A Nanobody Against Addiction Module Toxin RelE, Mutation by Mutation

The target is the bacterial addiction module toxin RelE: MNLTLIITPEFARAVKSLLKKYRLILNDLKTLEQELSTGEAKAVELGRNCYKTRLPNSSIPVGKSGGFRIIYFYKKDDKIYLLDIYSKTEMGNIRDARLIEILKSNHLE

The binder is a nanobody, numbered sequentially along its chain, and the starting design is: QVQLVESGGGLVQAGGSLRLSCAASGFTSSNSIMAWYRQAPGKEREWVAAIVDDDGFTKYADSVKGRFTISRDNAKNTVYLQMNSLKPEDTAVYYCYVLYRGLYWGQGTQVTVSA

In silico complex, binder last:
């Protein structure tokens, strides 16, 4: 199954911000792209057709806890919308209000 | 439809220079990240350099810092990689990468650095 990844403006801004701190984030996103396209990603449902998955952070030392969290939207079509990314060390969970705002801005749901 | 067209690869002697170009079409350039990756035979594809469109922020892999310069021409939607002081270890297929509304890869351009 070949799923297309769609990058929301919110996701792109988050990556821009994280790149200033985590220089290898673009390598990590290559891994994410592969895992999501093949359906191999392990994800937790958040409701509203949104999911959270983990992505290792290659910019921090091996064996350190923490990594990225990826929030995405998927509703039984050929597209996955990447909504947000954050580092676990900076933030625990996305707030519902922010998730709803991102969905509205992208005309999802 | 974002399309990426890479050019500028070739054969060069150690110590020489090359400039790679990646012309992007199908988007206006704000809120994008443009980058170069490379893949040597038998190795995984590795990140080389990135440039953020909004503020011109750049980052480089340690192995190329001081020798390579990433830049862009917003009017042409083109990103460049100036590669100076080339070493045989820089031999690889170089790929353009754009993050904008999607994740896009170019087809790659071969760079071969002979001793």

Every structure and every outcome described here is computed, not measured, so real binding may differ from what the models predict.

Trial 1 makes one mutation to the starting design, which serves as the first baseline: Gly102→Ala, in CDR3, the third of the nanobody's binding loops. The prediction shows no real change, and the baseline stays. Gly102 touches the target's Leu5 and Ile7 only lightly, and Ala102 does the same. The mutation adds a single methyl group, probably too little to matter at so slight a contact.

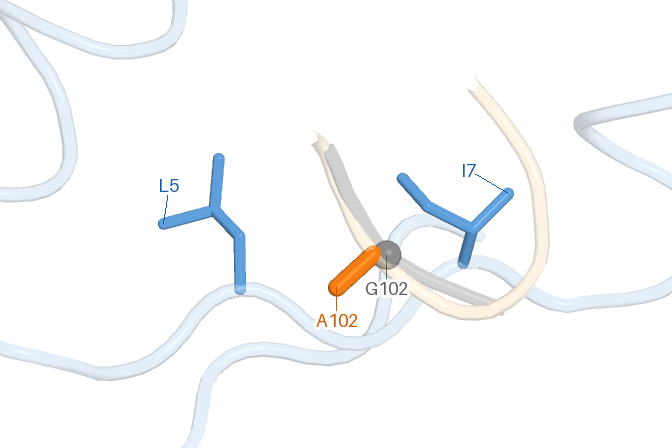
Gly102→Ala beside the target's Leu5 and Ile7, with the old side chain in gray, the new one in orange and the target's residues in blue. In every panel, a dashed line is a polar contact in that particular model; only those that persist from model to model count as bonds in the text.

Trial 2 combines Asp54→Tyr in CDR2 with Leu99→Phe in CDR3. The pair is expected to be a weaker binder than the baseline, which is kept. Asp54 forms a salt bridge with the target's Lys16, while Tyr54 only grazes that lysine. Phe99 keeps Leu99's contacts with Ala12 and Val15 and adds Ile7, Phe11 and Leu29. The lost charge pairing may outweigh those additions, but the two mutations are not separated here.

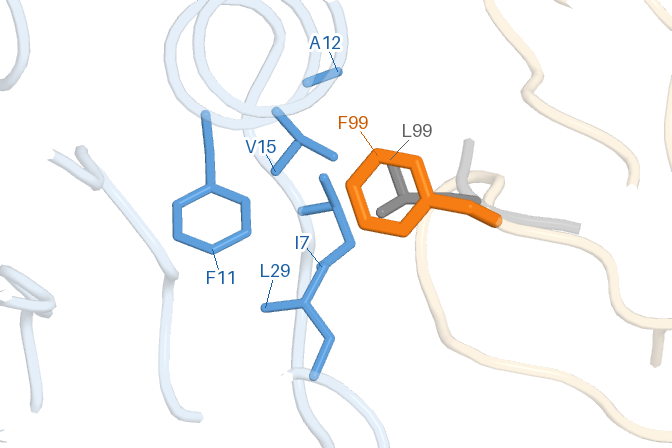
Leu99→Phe among the target's Ile7, Phe11, Ala12, Val15 and Leu29.

Trial 3 tests Leu99→Tyr alone. It comes out far behind the baseline in the prediction and is dropped. Leu99 lies against Ala12 and Val15 of the target; for the tyrosine variant the model finds no reliable placement, so there are no new contacts to read. A plausible reason is that tyrosine brings a polar hydroxyl and a bulky ring to a spot lined by small, nonpolar side chains.

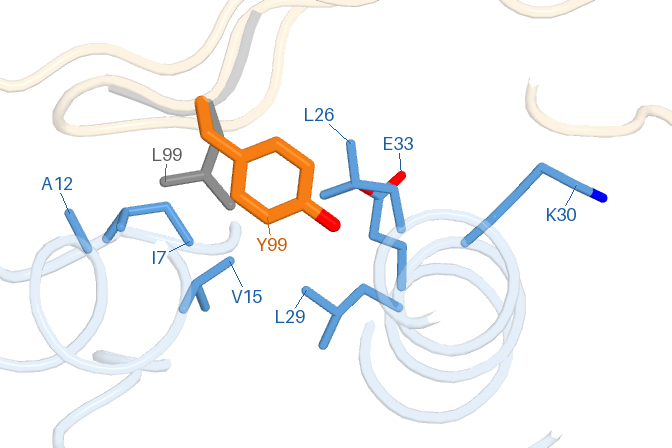
Leu99→Tyr near the target's Ala12, Val15, Leu26 and Leu29.

Trial 4 pairs Asn31→Val in CDR1 with Leu103→Ile in CDR3. Together they are expected to enhance affinity, and this variant becomes the new baseline. Asn31 had only a faint contact with the target's Lys16, and Val31 has no steady one. Ile103 keeps Leu103's contacts with Ile7 and Glu33, as might be expected of two nonpolar side chains of equal size. Elsewhere, Ser32 now rests against Lys16, Ile33 against Leu26 and Tyr37 against Lys30. Which mutation deserves the credit remains open.

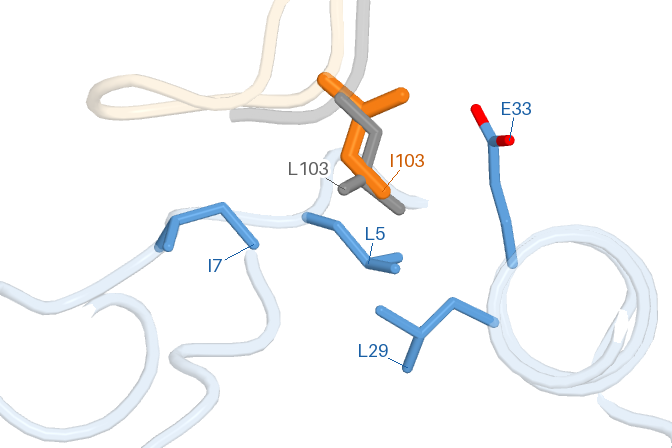
Leu103→Ile beside the target's Leu5, Ile7, Leu29 and Glu33.

Trial 5 changes one CDR2 residue, Val52→Ile. The variant is predicted to bind about as well as the baseline, which is retained. Both side chains lie against the target's Lys16. Nearby, Leu99 trades its contact with Val15 for one with Ala12. Isoleucine is only slightly larger than valine and just as nonpolar, which probably explains the small effect.

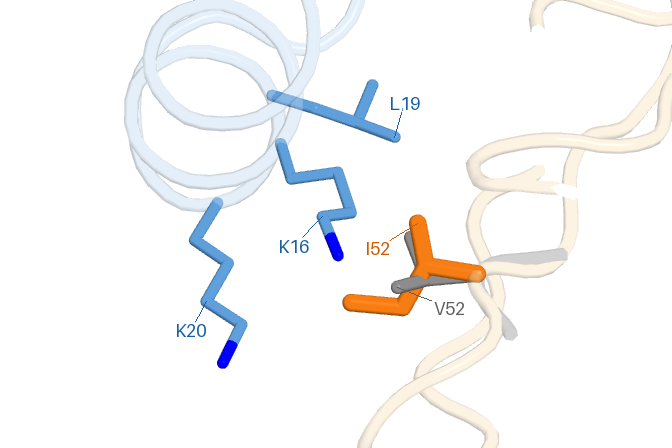
Val52→Ile near the target's Lys16, Leu19 and Lys20.

Trial 6 brings two CDR3 mutations, Tyr97→Phe and Ile103→Asn. The double variant is expected to be a much weaker binder, and the baseline stands. Before the change, Tyr97 lightly touches the target's Leu26, and Ile103 rests against Ile7 and Glu33. Afterward, neither position can be placed with confidence. Asparagine's polar side chain seems a poor partner for Ile7, though the pairing leaves the share of each mutation unknown.

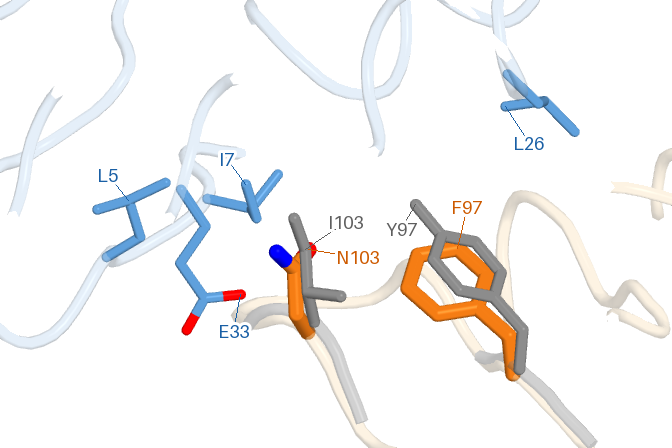
Tyr97→Phe and Ile103→Asn near the target's Leu5, Ile7, Leu26 and Glu33.

Trial 7 joins Asp55→Glu in CDR2 to Ile103→Arg in CDR3. Affinity is expected to be greatly reduced, so the baseline is unchanged. Asp55 starts in a salt bridge with the target's Lys20 and Ile103 in contact with Ile7 and Glu33; the model gives no trustworthy position for either replacement. Arginine could in principle pair with Glu33, but its charge probably sits badly beside Ile7. Glutamate keeps the charge of aspartate on a longer side chain, and its own effect cannot be told apart.

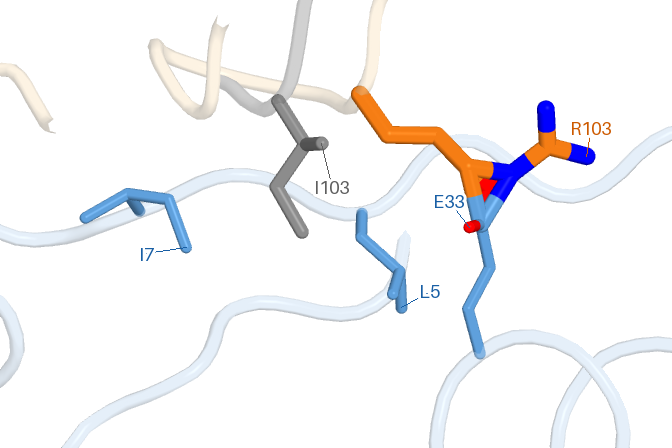
Ile103→Arg beside the target's Leu5, Ile7 and Glu33.

Trial 8 is a single CDR2 mutation, Phe57→Val. This variant comes out ahead in the prediction and becomes the baseline. Phe57 lies against the target's Leu19 and Lys20, whereas Val57 only brushes Lys20. In exchange, the binder's Lys59 now rests against Lys20 and hydrogen-bonds to its backbone, while Trp105 loses a hydrogen bond to Glu33. The smaller valine may leave room for Lys59 to approach, so a position can help by giving up contact of its own.

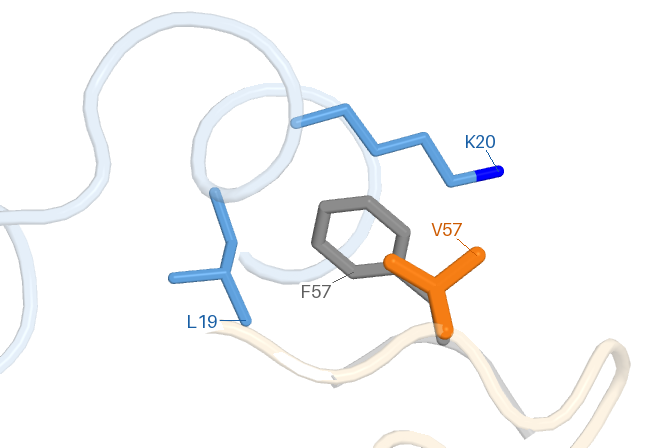
Phe57→Val beside the target's Leu19 and Lys20.

Trial 9 couples Val52→Ser in CDR2 with Ile103→Leu in CDR3. The result is a predicted loss of affinity, and the baseline is kept. Ser52 has only a marginal contact with the target's Lys16, where Val52 lay firmly against it. Leu103 holds the same contacts with Ile7 and Glu33 as Ile103, and Ile33 gains one with Val15. Serine's smaller, polar side chain may be the weaker part of the pair, but the trial does not prove it.

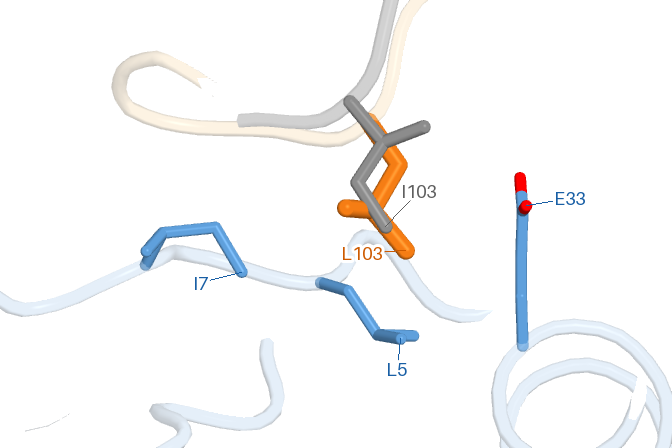
Ile103→Leu near the target's Leu5, Ile7 and Glu33.

Trial 10 combines Asp53→Asn in CDR2 with Arg101→Ser in CDR3. The prediction puts the variant level with the baseline, which stays. Asn53 loses the salt bridge that Asp53 makes with the target's Lys16, as expected when the negative charge goes. Ser101 keeps the backbone-to-backbone hydrogen bond with Ile7. Tyr97 also settles against Leu26, and Trp105 regains its hydrogen bond to Glu33; these gains may offset the lost salt bridge.

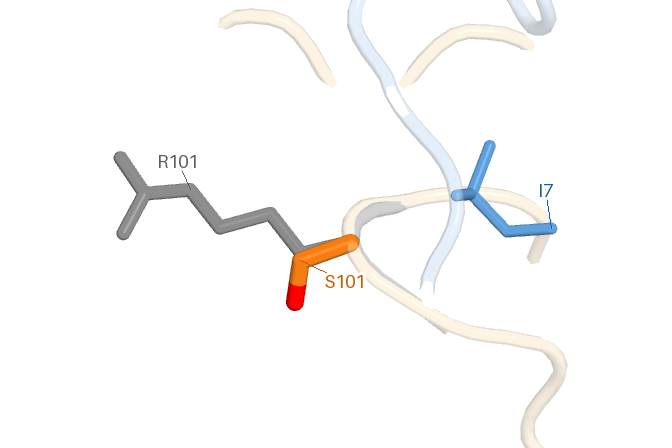
Arg101→Ser beside the target's Ile7.

Trial 11 introduces Ser32→Glu in CDR1. It is expected to be a weaker binder than the baseline, which is not replaced. Glu32 makes fuller contact with the target's Ala12 and Lys16 than Ser32 does. Ile33 gains Val15 and Trp47 gains Asn27, while Ile103 loses Glu33. Glutamate's charge should suit Lys16, so the contacts do not clearly explain the decline.

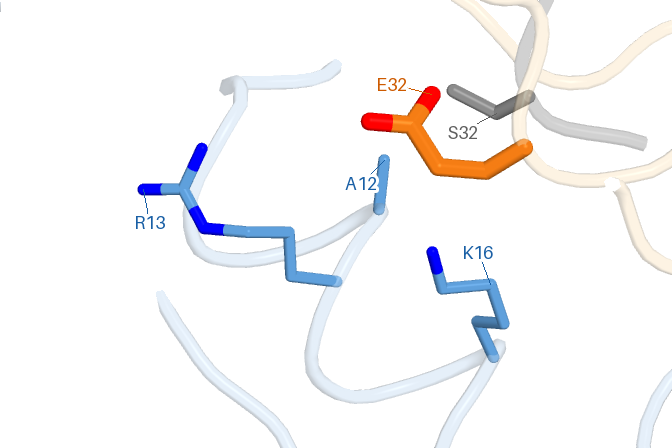
Ser32→Glu near the target's Ala12, Arg13 and Lys16.

Trial 12 takes Arg101→Ser by itself. Its predicted binding is about equal to the baseline's, and the baseline remains. The hydrogen bond between the backbones of residue 101 and the target's Ile7 survives, and Trp105 again forms one with Glu33. Since the shared contact at this position runs through the backbone, the arginine side chain seems to contribute little. Read with trial 10, this also suggests that losing Asp53's charge costs little, at least alongside Ser101.

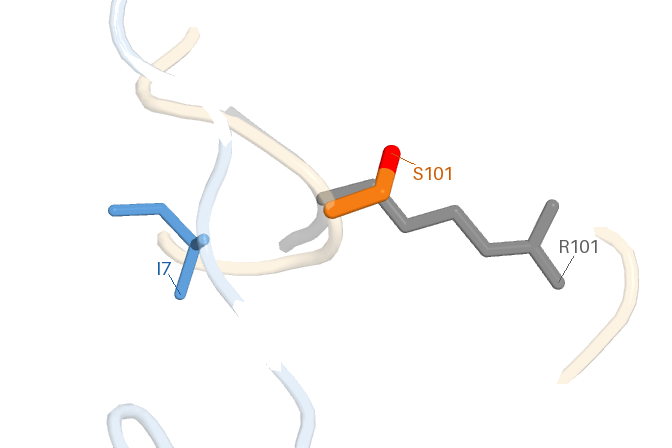
Arg101→Ser, as a single mutation, beside the target's Ile7.

Trial 13 pairs Ile33→Phe in CDR1 with Val57→Gln in CDR2. The variant falls far behind in the prediction and is set aside. In the baseline, Ile33 rests against the target's Lys16 and Val57 grazes Lys20; neither replacement is placed reliably. Phenylalanine is bulkier than isoleucine and glutamine more polar than valine, and either change could be the source of trouble.

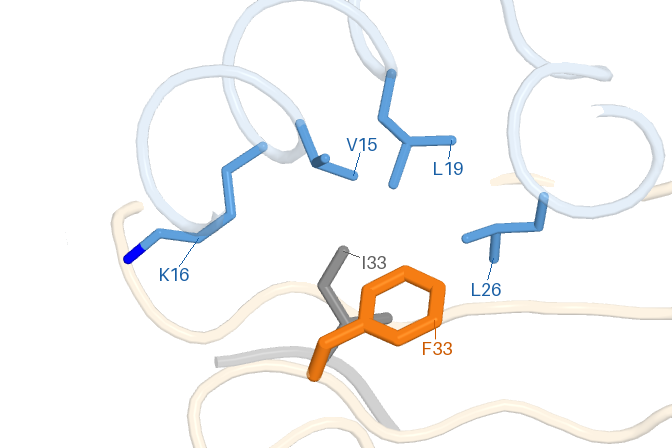
Ile33→Phe, laid onto the earlier design's pose, near the target's Val15, Lys16, Leu19 and Leu26.

Trial 14 makes Val57→Arg in CDR2 and Tyr97→Gln in CDR3. Together they are expected to reduce affinity severely, and the baseline holds. Arg57 does gain contacts: it lies against the target's Lys20 and hydrogen-bonds to the backbone of Lys16. But it also brings a positive charge close to Lys20, which is probably unfavorable. Asp55 loses its salt bridge with Lys20, Lys59 loses both its contacts there, and Gln97 has no steady contact where Tyr97 lightly touched Leu26. The damage cannot be divided between the two mutations.

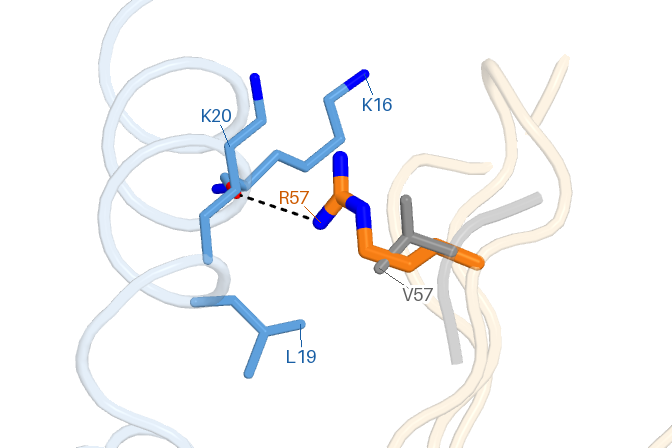
Val57→Arg beside the target's Lys16, Leu19 and Lys20.

Trial 15 joins two CDR3 mutations, Leu99→Met and Arg101→Asn. The pair is expected to be a stronger binder and becomes the new baseline. Leu99 had come to rest against the target's Ile7 alone; Met99 reaches Ile7, Ala12 and Val15. Asn101 keeps the backbone hydrogen bond with Ile7, and Ile33 gains contact with Val15. Methionine's long, nonpolar side chain may suit this patch, although Asn101 could also contribute.

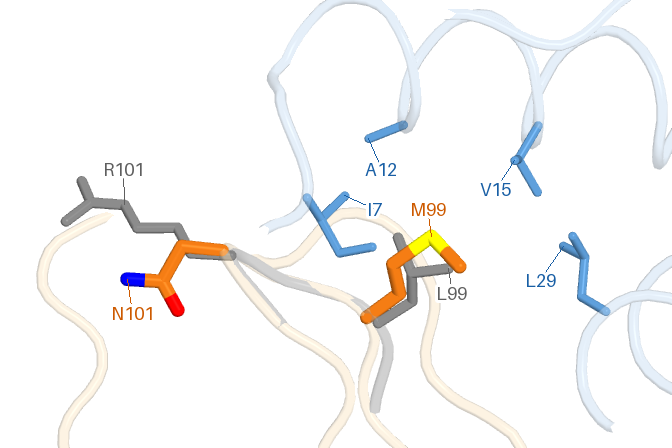
Leu99→Met and Arg101→Asn near the target's Ile7, Ala12, Val15 and Leu29.

Trial 16 cuts the same side chain back with Met99→Ala. The variant is expected to be a far weaker binder, and the baseline stays. Met99's contacts with the target's Ile7, Ala12 and Val15 have no readable successor, because the model cannot place the alanine variant with confidence. Alanine is nonpolar too, so the likely problem is size: it is too short to fill the same space.

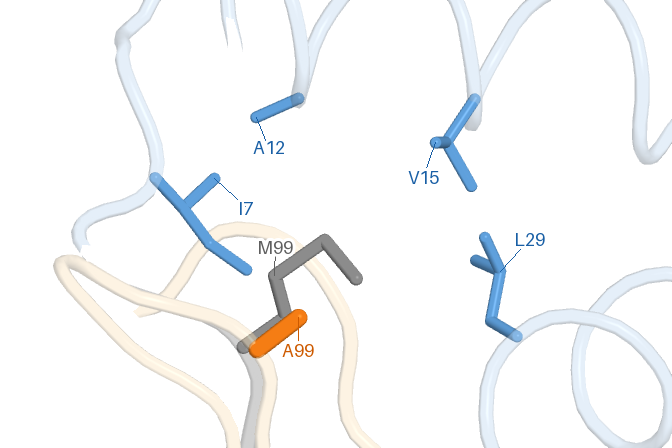
Met99→Ala among the target's Ile7, Ala12, Val15 and Leu29.

Trial 17 combines Ser32→Gly in CDR1 with Ala50→Gln in CDR2. It ends far behind the baseline in the prediction, and the baseline is kept. Ser32 lightly touches the target's Ala12 and Lys16, and Ala50 does the same with Leu19 and Leu26. Neither replacement has a dependable position. Glutamine is larger and more polar than alanine, which may be unwelcome beside two leucines, but the effect of Gly32 is not isolated.

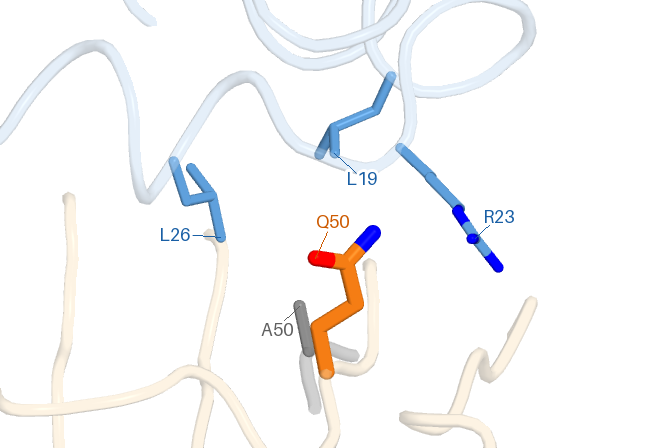
Ala50→Gln near the target's Leu19, Arg23 and Leu26.

The best design overall is therefore the variant from trial 15. It carries Asn31→Val, Phe57→Val, Leu99→Met, Arg101→Asn and Leu103→Ile, and is predicted to bind far more strongly than the starting design: QVQLVESGGGLVQAGGSLRLSCAASGFTSSVSIMAWYRQAPGKEREWVAAIVDDDGVTKYADSVKGRFTISRDNAKNTVYLQMNSLKPEDTAVYYCYVMYNGIYWGQGTQVTVSA

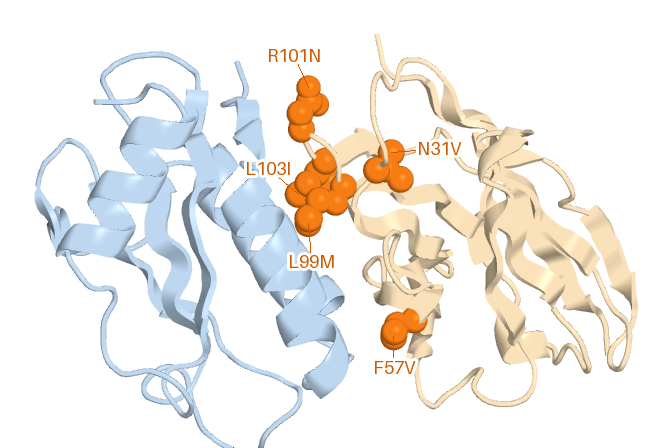
The whole complex, with the target in pale blue, the binder in pale orange and the side chains that differ from the start as orange spheres.

The predictions favor a binder that meets two features of this target: a nonpolar patch around Ile7, Ala12, Val15 and Leu26, and a positively charged rim that includes Lys16, Lys20 and Arg23.

For the nonpolar patch, binder position 99 matters most clearly. It favors a sizeable, nonaromatic, nonpolar side chain: leucine serves and methionine appears in the best design, while alanine and tyrosine each fail badly alone. Phenylalanine did poorly too, though alongside Asp54→Tyr. Position 103 favors isoleucine or leucine against Ile7; asparagine and arginine both appeared in much weaker variants, always with a second mutation. Position 101 tolerates a changed side chain as long as its backbone hydrogen bond with Ile7 remains.

For the charged rim, the aspartates at 53, 54, 55 and 62 pair with the target's lysines and arginine. Asp53 looks replaceable, whereas changes at 54 and 55 came only within weaker pairs, and 62 was not tested. At position 57, compact valine is favored over phenylalanine, apparently to the benefit of Lys59; arginine and glutamine there accompanied large losses. Position 52 accepts valine or isoleucine, with serine doubtful.

The predictions also favor keeping Ser32 over glutamate, and they give no support for changing Ile33, Ala50 or Tyr97, though those were tested only in pairs. Above all, they advise against counting contacts alone: Phe99, Glu32 and Arg57 all gained some in variants predicted to bind less well.